Designing an antibody Fv against a YrhB domain-containing protein

The target is a YrhB domain-containing protein from Chromobacterium violaceum: MKVEDALVMARDYIAKNIPPSSNGGRFVIVLDGIAEEDDGWFFPYQTEKFLETKDLQFSVVGNWPVFVSKDGRIGLRRFGAPFSPKLEE

The starting Fv, with its heavy (H:) and light (L:) chains each numbered sequentially, is: VH: EVQLVESGGGLVRPGRSLRLSCTVSGFTVSSSNMSWVRQAPGKGLEWISFIGAGYPGGTKEYAASVKGRFTISRDDSKNIAYLQMNSLKTEDTAVYYCTRFPGHYDPGEDPDKRYVWGQGTTVTVSS VL: DIQMTQSPSSLSASVGDRVTITCRTSQDISKYLAWYQQKPGKAPKLLIFDATSLHTGVPSRFSGSGSGTVFTLTISSLQPEDFAAYYCQQLRRLPLTFGQGTRLEIK

Predicted structure:
Amino acid sequence: MKVEDALVMARDYIAKNIPPSSNGGRFVIVLDGIAEEDDGWFFPYQTEKFLETKDLQFSVVGNWPVFVSKDGRIGLRRFGAPFSPKLEE
Amino acid sequence: EVQLVESGGGLVRPGRSLRLSCTVSGFTVSSSNMSWVRQAPGKGLEWISFIGAGYPGGTKEYAASVKGRFTISRDDSKNIAYLQMNSLKTEDTAVYYCTRFPGHYDPGEDPDKRYVWGQGTTVTVSS
Amino acid sequence: DIQMTQSPSSLSASVGDRVTITCRTSQDISKYLAWYQQKPGKAPKLLIFDATSLHTGVPSRFSGSGSGTVFTLTISSLQPEDFAAYYCQQLRRLPLTFGQGTRLEIK
Repeated sequence: MKVEDALVMARDYIAKNIPPSSNGGRFVIVLDGIAEEDDGWFFPYQTEKFLETKDLQFSVVGNWPVFVSKDGRIGLRRFGAPFSPKLEE
Repeated sequence: EVQLVESGGGLVRPGRSLRLSCTVSGFTVSSSNMSWVRQAPGKGLEWISFIGAGYPGGTKEYAASVKGRFTISRDDSKNIAYLQMNSLKTEDTAVYYCTRFPGHYDPGEDPDKRYVWGQGTTVTVSS
Repeated sequence: DIQMTQSPSSLSASVGDRVTITCRTSQDISKYLAWYQQKPGKAPKLLIFDATSLHTGVPSRFSGSGSGTVFTLTISSLQPEDFAAYYCQQLRRLPLTFGQGTRLEIK
């Protein structure tokens, strides 16, 4: 799997599973924050309003990135933690 | 005990590079909004860079004066923030402070941890 | 970018005077303004956060007021240790800009 394919999966995961922020609206992937591990990629995300306006009232903290494994599994994964076999909520 | 300690300052020639480190204790860099602020001799404070809380590759922002030349980063396992300074100019001569500033959605944070400054490290860019 | 303008840029005052420093912003920043004191060779120290909240350990002669675009720092009875530089900073929107500073000197 290529990172471009994983990005499509991560965007779809966010659209289906991560409800919009009440202040900042919908979430989008922070493209320059994408990180690769041996077994997959991390896709951090943030509100579209914060990325567009840089107004800190729209920023969200403490959200775990989407992780997409090279074998096609997907879920939320805390950076530095092993990827669970089951999907994180 | 909350503390920020900057290191890595020194004398460098224009066009060269330098990396500053900010060693943090008493809180976790990955859960904090961190900034670099500088002060040129006899001048005021200038905010220059930001890395937002979150995993991994938190949101990064830069002042126009350093964008494209400076890179903020962090090593969450060592609890250290960094400022990589490339293509240094004489106007980059300053004391550099690493700072923690609060986010708006951090209501449980100890007030004494919300505004934290290091002691500063001096960078001199001169021929 | 939000421009921050402090006034005055410098002033001379005597011990016991009431001093007011003003910070004006080019955009509404709600309450998200901090005031700092800085002495030569030292890092800035927080005085006031959220426009009006006194930081722990700061003497009660310091107070902050304002919201939106106009903010003031007041020292009700100036003490010898208050001769320093003072800065406002907005914390609503990146870049987290500072005012240019106010130098408070002994008359």

Every structure and outcome here comes from computation, not measurement.

Trial 1. Does H:Y105F favour or disfavour binding to the target?

Prediction: It does neither. In CDR-H3, H:Y105 hydrogen bonds to target N23 and the backbone of target Q57. Phenylalanine lacks the hydroxyl and simply rests against both residues. Elsewhere, L:L96 gains contact with target L56 and H:P56 loses contact with target F42. The hydrogen bonds appear dispensable, and the starting design remains the incumbent, the best so far.

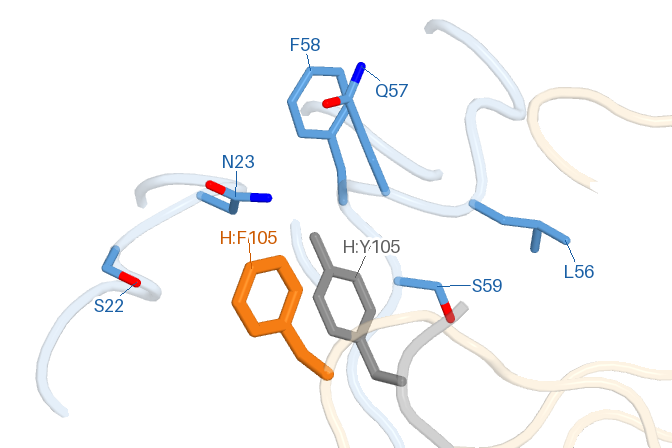
H:Y105F near target N23 and Q57, with the old side chain gray, the new one orange and target residues blue. The close-ups each come from a single predicted structure, whose polar contacts are dashed; the discussion ignores those that don't recur across predictions.

Trial 2. How would you describe the impact of H:P56L+L:L94A+L:L96P on binding?

Prediction: Negative, most likely. In the incumbent, H:P56 of CDR-H2 lies against target A35, F42 and F79. In CDR-L3, L:L94 meets target F50 and K54, while L:L96 grazes target L56. The variant cannot be placed reliably on the target. Lost hydrophobic contact or altered loop shape from the proline changes could be responsible.

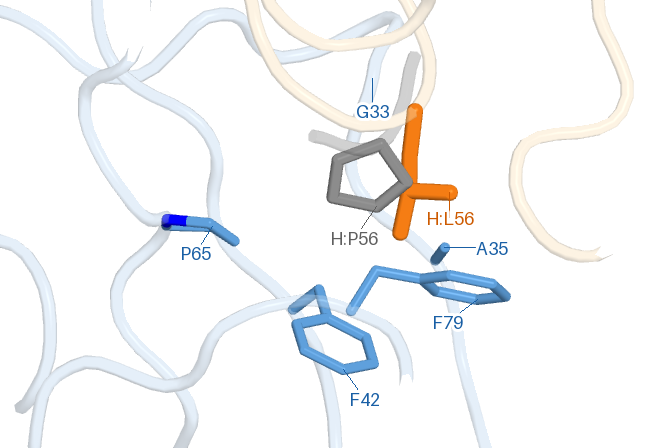
H:P56L near target A35, F42 and F79.

Trial 3. Does the H:Y105S variant retain less affinity than the incumbent?

Prediction: No, it retains about the same. Serine gives up the hydrogen bonds to target N23 and Q57, instead touching target V60 and bonding to the backbone of target V61. Either the new contacts compensate, or this position contributes little.

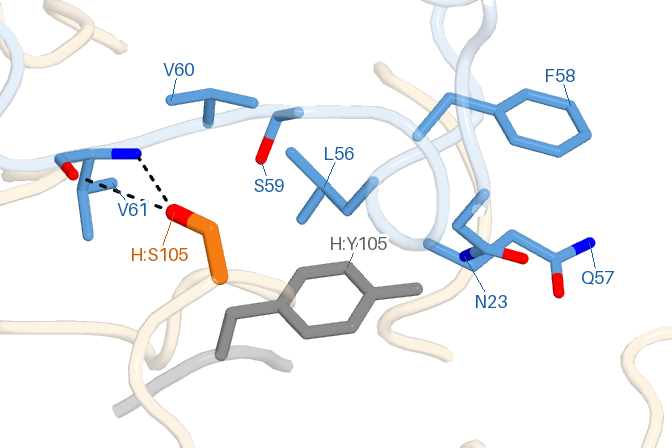
H:Y105S with target N23, Q57, V60 and V61.

Trial 4. In which direction does affinity move with H:Y105V?

Prediction: It stays roughly put. Valine's side chain cannot make the tyrosine's hydrogen bonds and sits against target V61 instead. Neither a ring nor a hydroxyl seems necessary here.

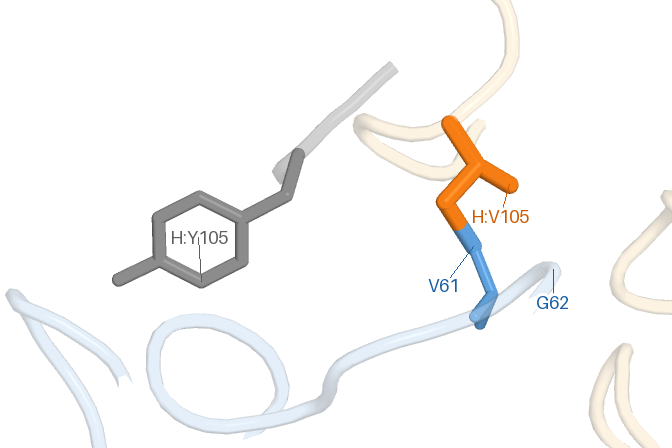
H:Y105V near target V61 and G62, with the old binder laid onto the new pose.

Trial 5. Is binding favoured or disfavoured by H:H104M?

Prediction: Neither. The CDR-H3 histidine lies against target L56 and Q57, whereas the flexible, nonpolar methionine meets target Q57 and S59. This looks like an even exchange, and the histidine stays.

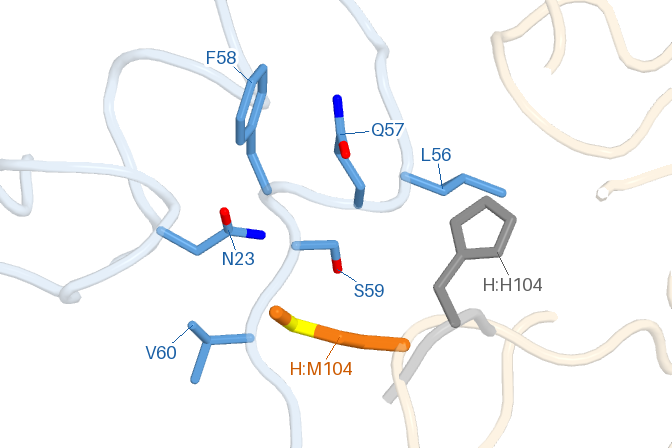
H:H104M with target L56, Q57 and S59.

Trial 6. What impact does H:G57E+H:Y105K+L:L94A have on binding?

Prediction: Probably a negative one. Beforehand, H:G57 in CDR-H2 just brushes target G33, H:Y105 bonds to target N23 and Q57, and L:L94 contacts target F50 and K54. The variant yields no dependable model of the complex. It shares L:L94A with trial 2, which casts suspicion on shortening that leucine, but the new charges may also matter.

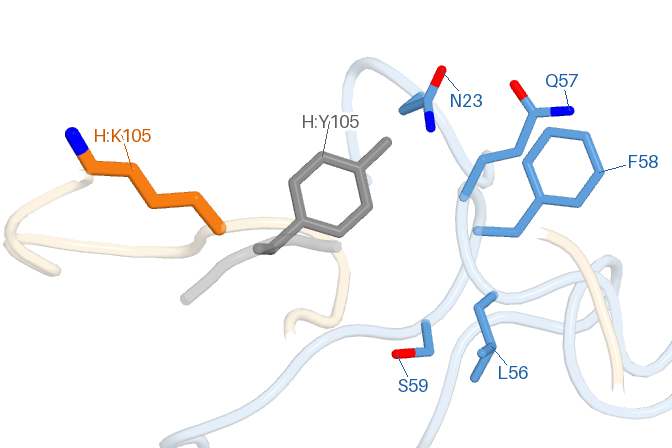
H:Y105K near target N23 and Q57.

Trial 7. Does H:Y55L+H:T59S+L:R93L leave less affinity than the incumbent has?

Prediction: Yes, it leaves less. In the incumbent's CDR-H2, H:Y55 rests on target W64, P65 and F79, and H:T59 on target F50. L:R93 in CDR-L3 forms a salt bridge with target D55 and a hydrogen bond to the backbone of target T53. The variant's binding geometry is uncertain. It removes an aromatic ring, a methyl group and a positive charge together, so their costs cannot be separated.

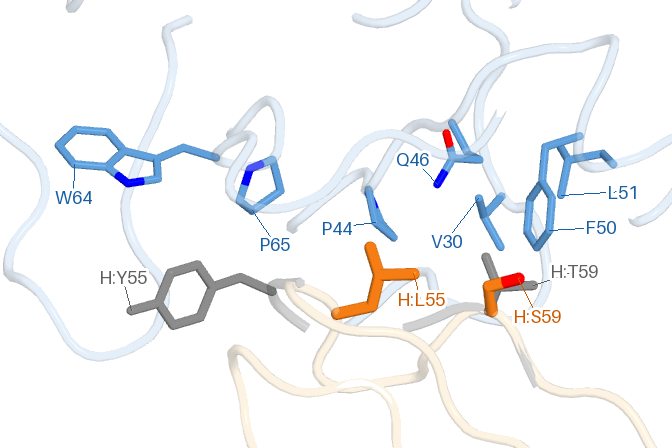
H:Y55L+H:T59S laid onto the earlier design's pose, near target F50, W64 and P65.

Trial 8. Which way does affinity move with L:L94M?

Prediction: Downward. L:L94 nestles against target F50 and K54, and its backbone hydrogen bonds to that of target K54. With methionine, no trustworthy placement emerges. Since both side chains are hydrophobic, the site may depend on leucine's branched shape.

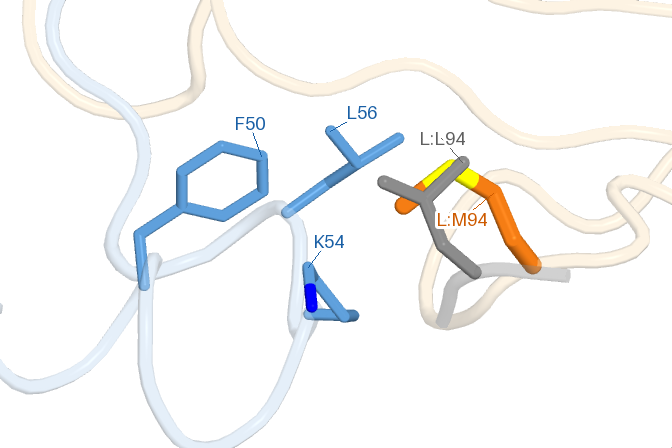
L:L94M with target F50, K54 and L56.

Trial 9. Does H:F50L favour or disfavour binding?

Prediction: It disfavours binding. H:F50 in CDR-H2 makes only glancing contact with target L56, yet the leucine variant has no reliable bound arrangement. So light a contact does not explain the loss; the ring may help support the antibody's own loops.

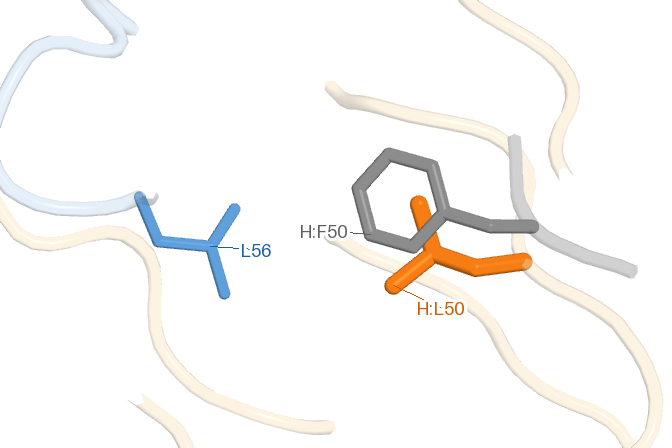
H:F50L beside target L56.

Trial 10. How would you describe the effect of L:L94K on binding?

Prediction: Negative, most likely. Lysine would put a positive charge where leucine meets the ring of target F50 and the already positive target K54. Repulsion is plausible, although the new contacts cannot be modelled with confidence. Uncharged methionine also fares worse, so losing leucine's fit may be explanation enough.

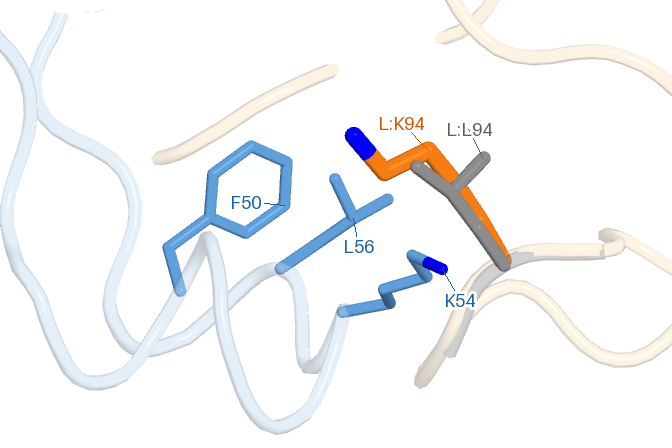
L:L94K laid onto the earlier design's pose, with target F50, K54 and L56.

Trial 11. Does the H:Y55D+L:R92K+L:L96S variant hold less affinity than the incumbent?

Prediction: Yes, it holds less. L:R92 in CDR-L3 forms a salt bridge with target D55 and a backbone hydrogen bond with target L56; lysine keeps the charge but has less reach. Aspartate brings a charge to the hydrophobic patch of target W64, P65 and F79, and serine replaces a leucine that skims target L56. The variant's position on the target is unresolved, and any of these mutations could contribute.

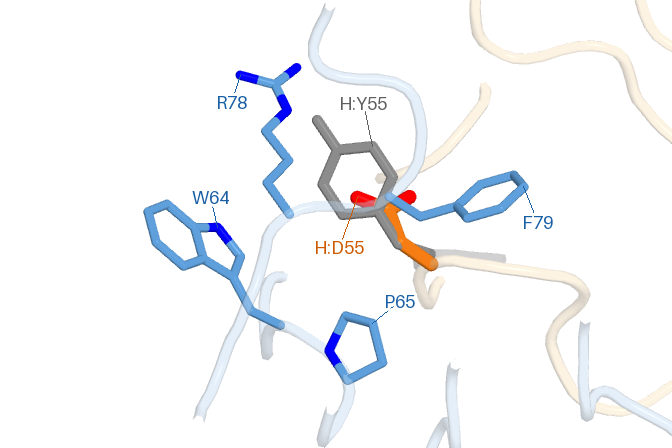
H:Y55D near target W64, P65, R78 and F79.

Trial 12. Where does affinity go with H:Y105T?

Prediction: Nowhere much. Threonine loses the bonds to target N23 and Q57 and finds no lasting contact in their place. Together with phenylalanine, serine and valine, it suggests that H:Y105 adds little to the interface. The starting design is still the incumbent.

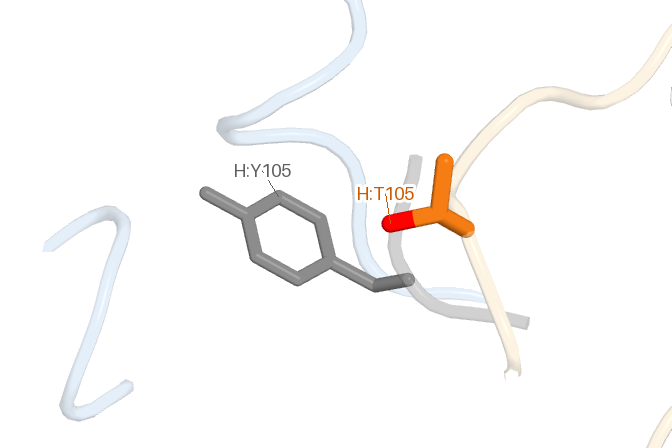
H:Y105T, with the old binder laid onto the new pose and no target residue close enough to draw.

Trial 13. Does H:T59Y work for or against binding?

Prediction: It favours binding. Threonine reaches only target F50, while tyrosine spans target F50, L51 and K54 around a helical stretch. The larger ring probably covers more nonpolar surface, including the hydrocarbon part of the lysine. Although H:H104 loses its packing against target L56, and L:L94 against target K54, the H:T59Y variant becomes the incumbent.

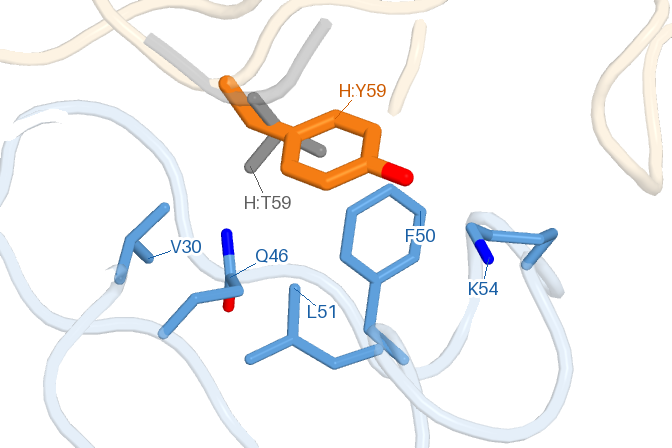
H:T59Y with target F50, L51 and K54.

Trial 14. What is the impact of H:F50L+H:Y55G+L:L94I on binding?

Prediction: Most likely negative. In this incumbent H:F50 presses against target L56, a contact that leucine does not maintain. H:Y55 rests on target P65, which glycine scarcely reaches. L:I94 keeps the contact with target F50 and the backbone bond to target K54, but loses target L56. H:D106 gains contact with target V61. Thinner hydrophobic packing is a reasonable explanation, and H:F50L is already unfavourable alone in trial 9.

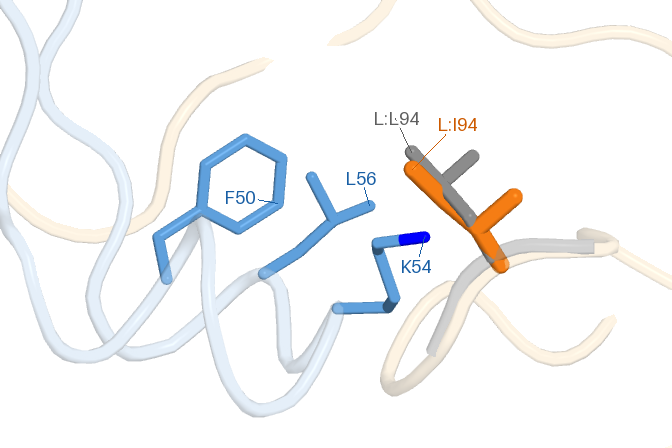
L:L94I with target F50, K54 and L56.

Trial 15. Does the H:G103Y variant retain less affinity than the incumbent?

Prediction: No, it keeps about as much. This CDR-H3 glycine lightly brushes target L56, Q57 and S59. Tyrosine settles against target V61, and H:F101 gains contact with target L56. Added contact does not always improve a design, and the incumbent is unchanged.

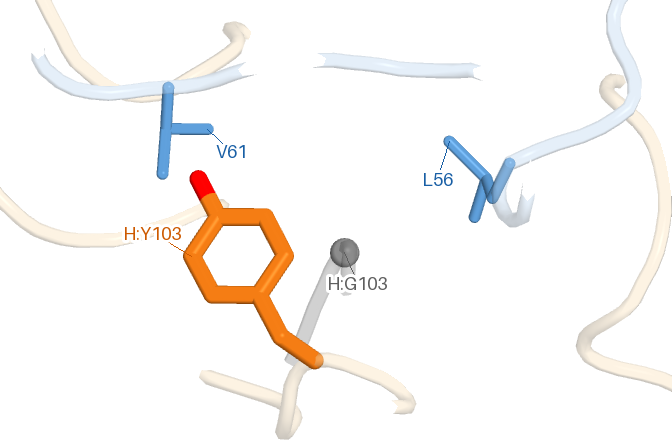
H:G103Y with target L56 and V61.

Trial 16. In which direction does H:Y55F move affinity?

Prediction: It stays about level. Tyrosine and phenylalanine both lie against target P65, so the hydroxyl seems to matter little in this setting. The incumbent still carries only H:T59Y.

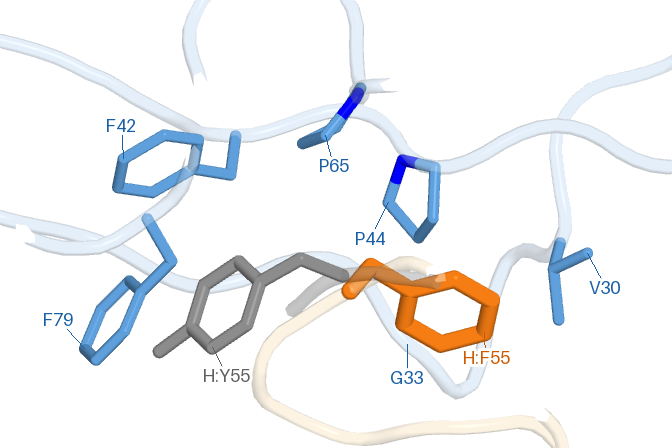
H:Y55F near target F42, P44, P65 and F79.

Trial 17. Does H:G52M+H:P102D+H:G103Y favour or disfavour binding?

Prediction: It favours binding. H:G52 in CDR-H2 has no stable target contact, whereas methionine reaches target F50, S59 and V61. In CDR-H3, H:P102 grazes target L56, and its aspartate replacement has no persistent partner on the target. H:Y103 lies against target L56 and Q57, which glycine only skims, while H:F50 loses its packing against target L56.

Methionine filling a largely hydrophobic space is an attractive explanation, since H:G103Y alone changes little. However, the tyrosine sits differently here, and H:P102D may reshape its loop, so the credit belongs to the combination. All three mutations join H:T59Y in the incumbent.

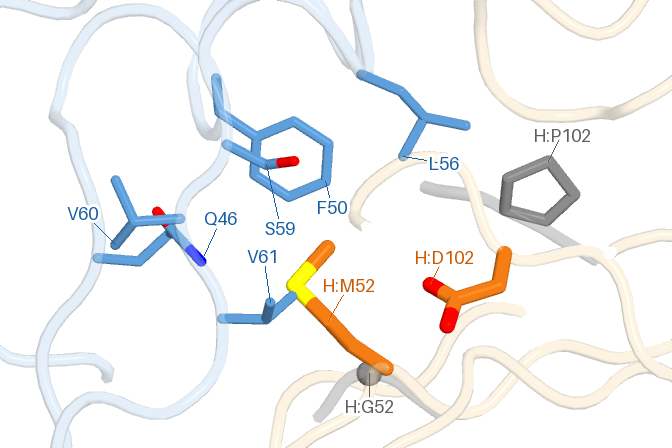
H:G52M+H:P102D with target F50, L56, S59 and V61.

Trial 18. How would you describe the impact of H:Y55F on binding in this incumbent?

Prediction: Positive, most likely. H:Y55 now hydrogen bonds to the backbone of target G33 and contacts target P44 and P65. Phenylalanine gives up the bond, keeps both prolines and adds target F42 and F79. The same mutation is neutral in trial 16, so the intervening changes may position the ring where shedding its hydroxyl lets it fit the nonpolar patch better. H:Y55F is kept.

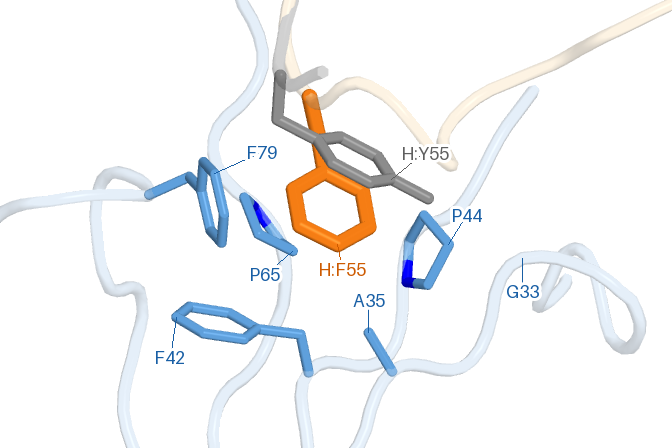
H:Y55F with target G33, F42, P44, P65 and F79.

The best design overall carries H:G52M+H:Y55F+H:T59Y+H:P102D+H:G103Y. It is predicted to be far better than the start, and its interface is modelled with confidence: VH: EVQLVESGGGLVRPGRSLRLSCTVSGFTVSSSNMSWVRQAPGKGLEWISFIMAGFPGGYKEYAASVKGRFTISRDDSKNIAYLQMNSLKTEDTAVYYCTRFDYHYDPGEDPDKRYVWGQGTTVTVSS VL: DIQMTQSPSSLSASVGDRVTITCRTSQDISKYLAWYQQKPGKAPKLLIFDATSLHTGVPSRFSGSGSGTVFTLTISSLQPEDFAAYYCQQLRRLPLTFGQGTRLEIK

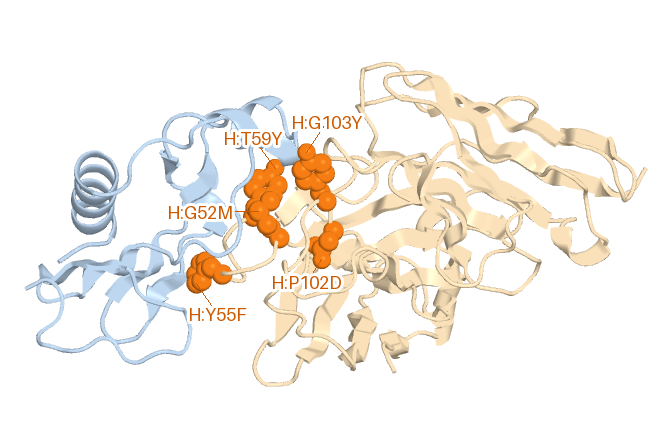
The whole final complex, with the target pale blue, the binder pale orange and side chains that differ from the start as orange spheres.

Against this target, the predictions favour hydrophobic and aromatic side chains across CDR-H2. H:F55 covers target F42, P44, P65 and F79, with H:P56 also meeting target F79. The large ring of H:Y59 spans target F50, L51 and K54. H:M52 lies between target F50 and V61, and H:A53 also touches target V61. In CDR-H3, H:Y103 covers target L56 and Q57, and H:H104 bonds to the backbone of target L56. H:M52, H:D102 and H:Y103 are supported as a set, while H:Y105 accepts varied uncharged replacements in the starting design without benefit.

On the light chain, the predictions favour leaving CDR-L3 intact: positive L:R92 and L:R93 paired with target D55, L:L94 against target F50 and L56, and backbone hydrogen bonds to target K54 and L56. They argue against methionine or lysine in place of L:L94, and against leucine in place of H:F50. Removing the ring at H:55, or replacing H:P56 or either arginine, also looks risky, though that evidence comes only from combined mutations.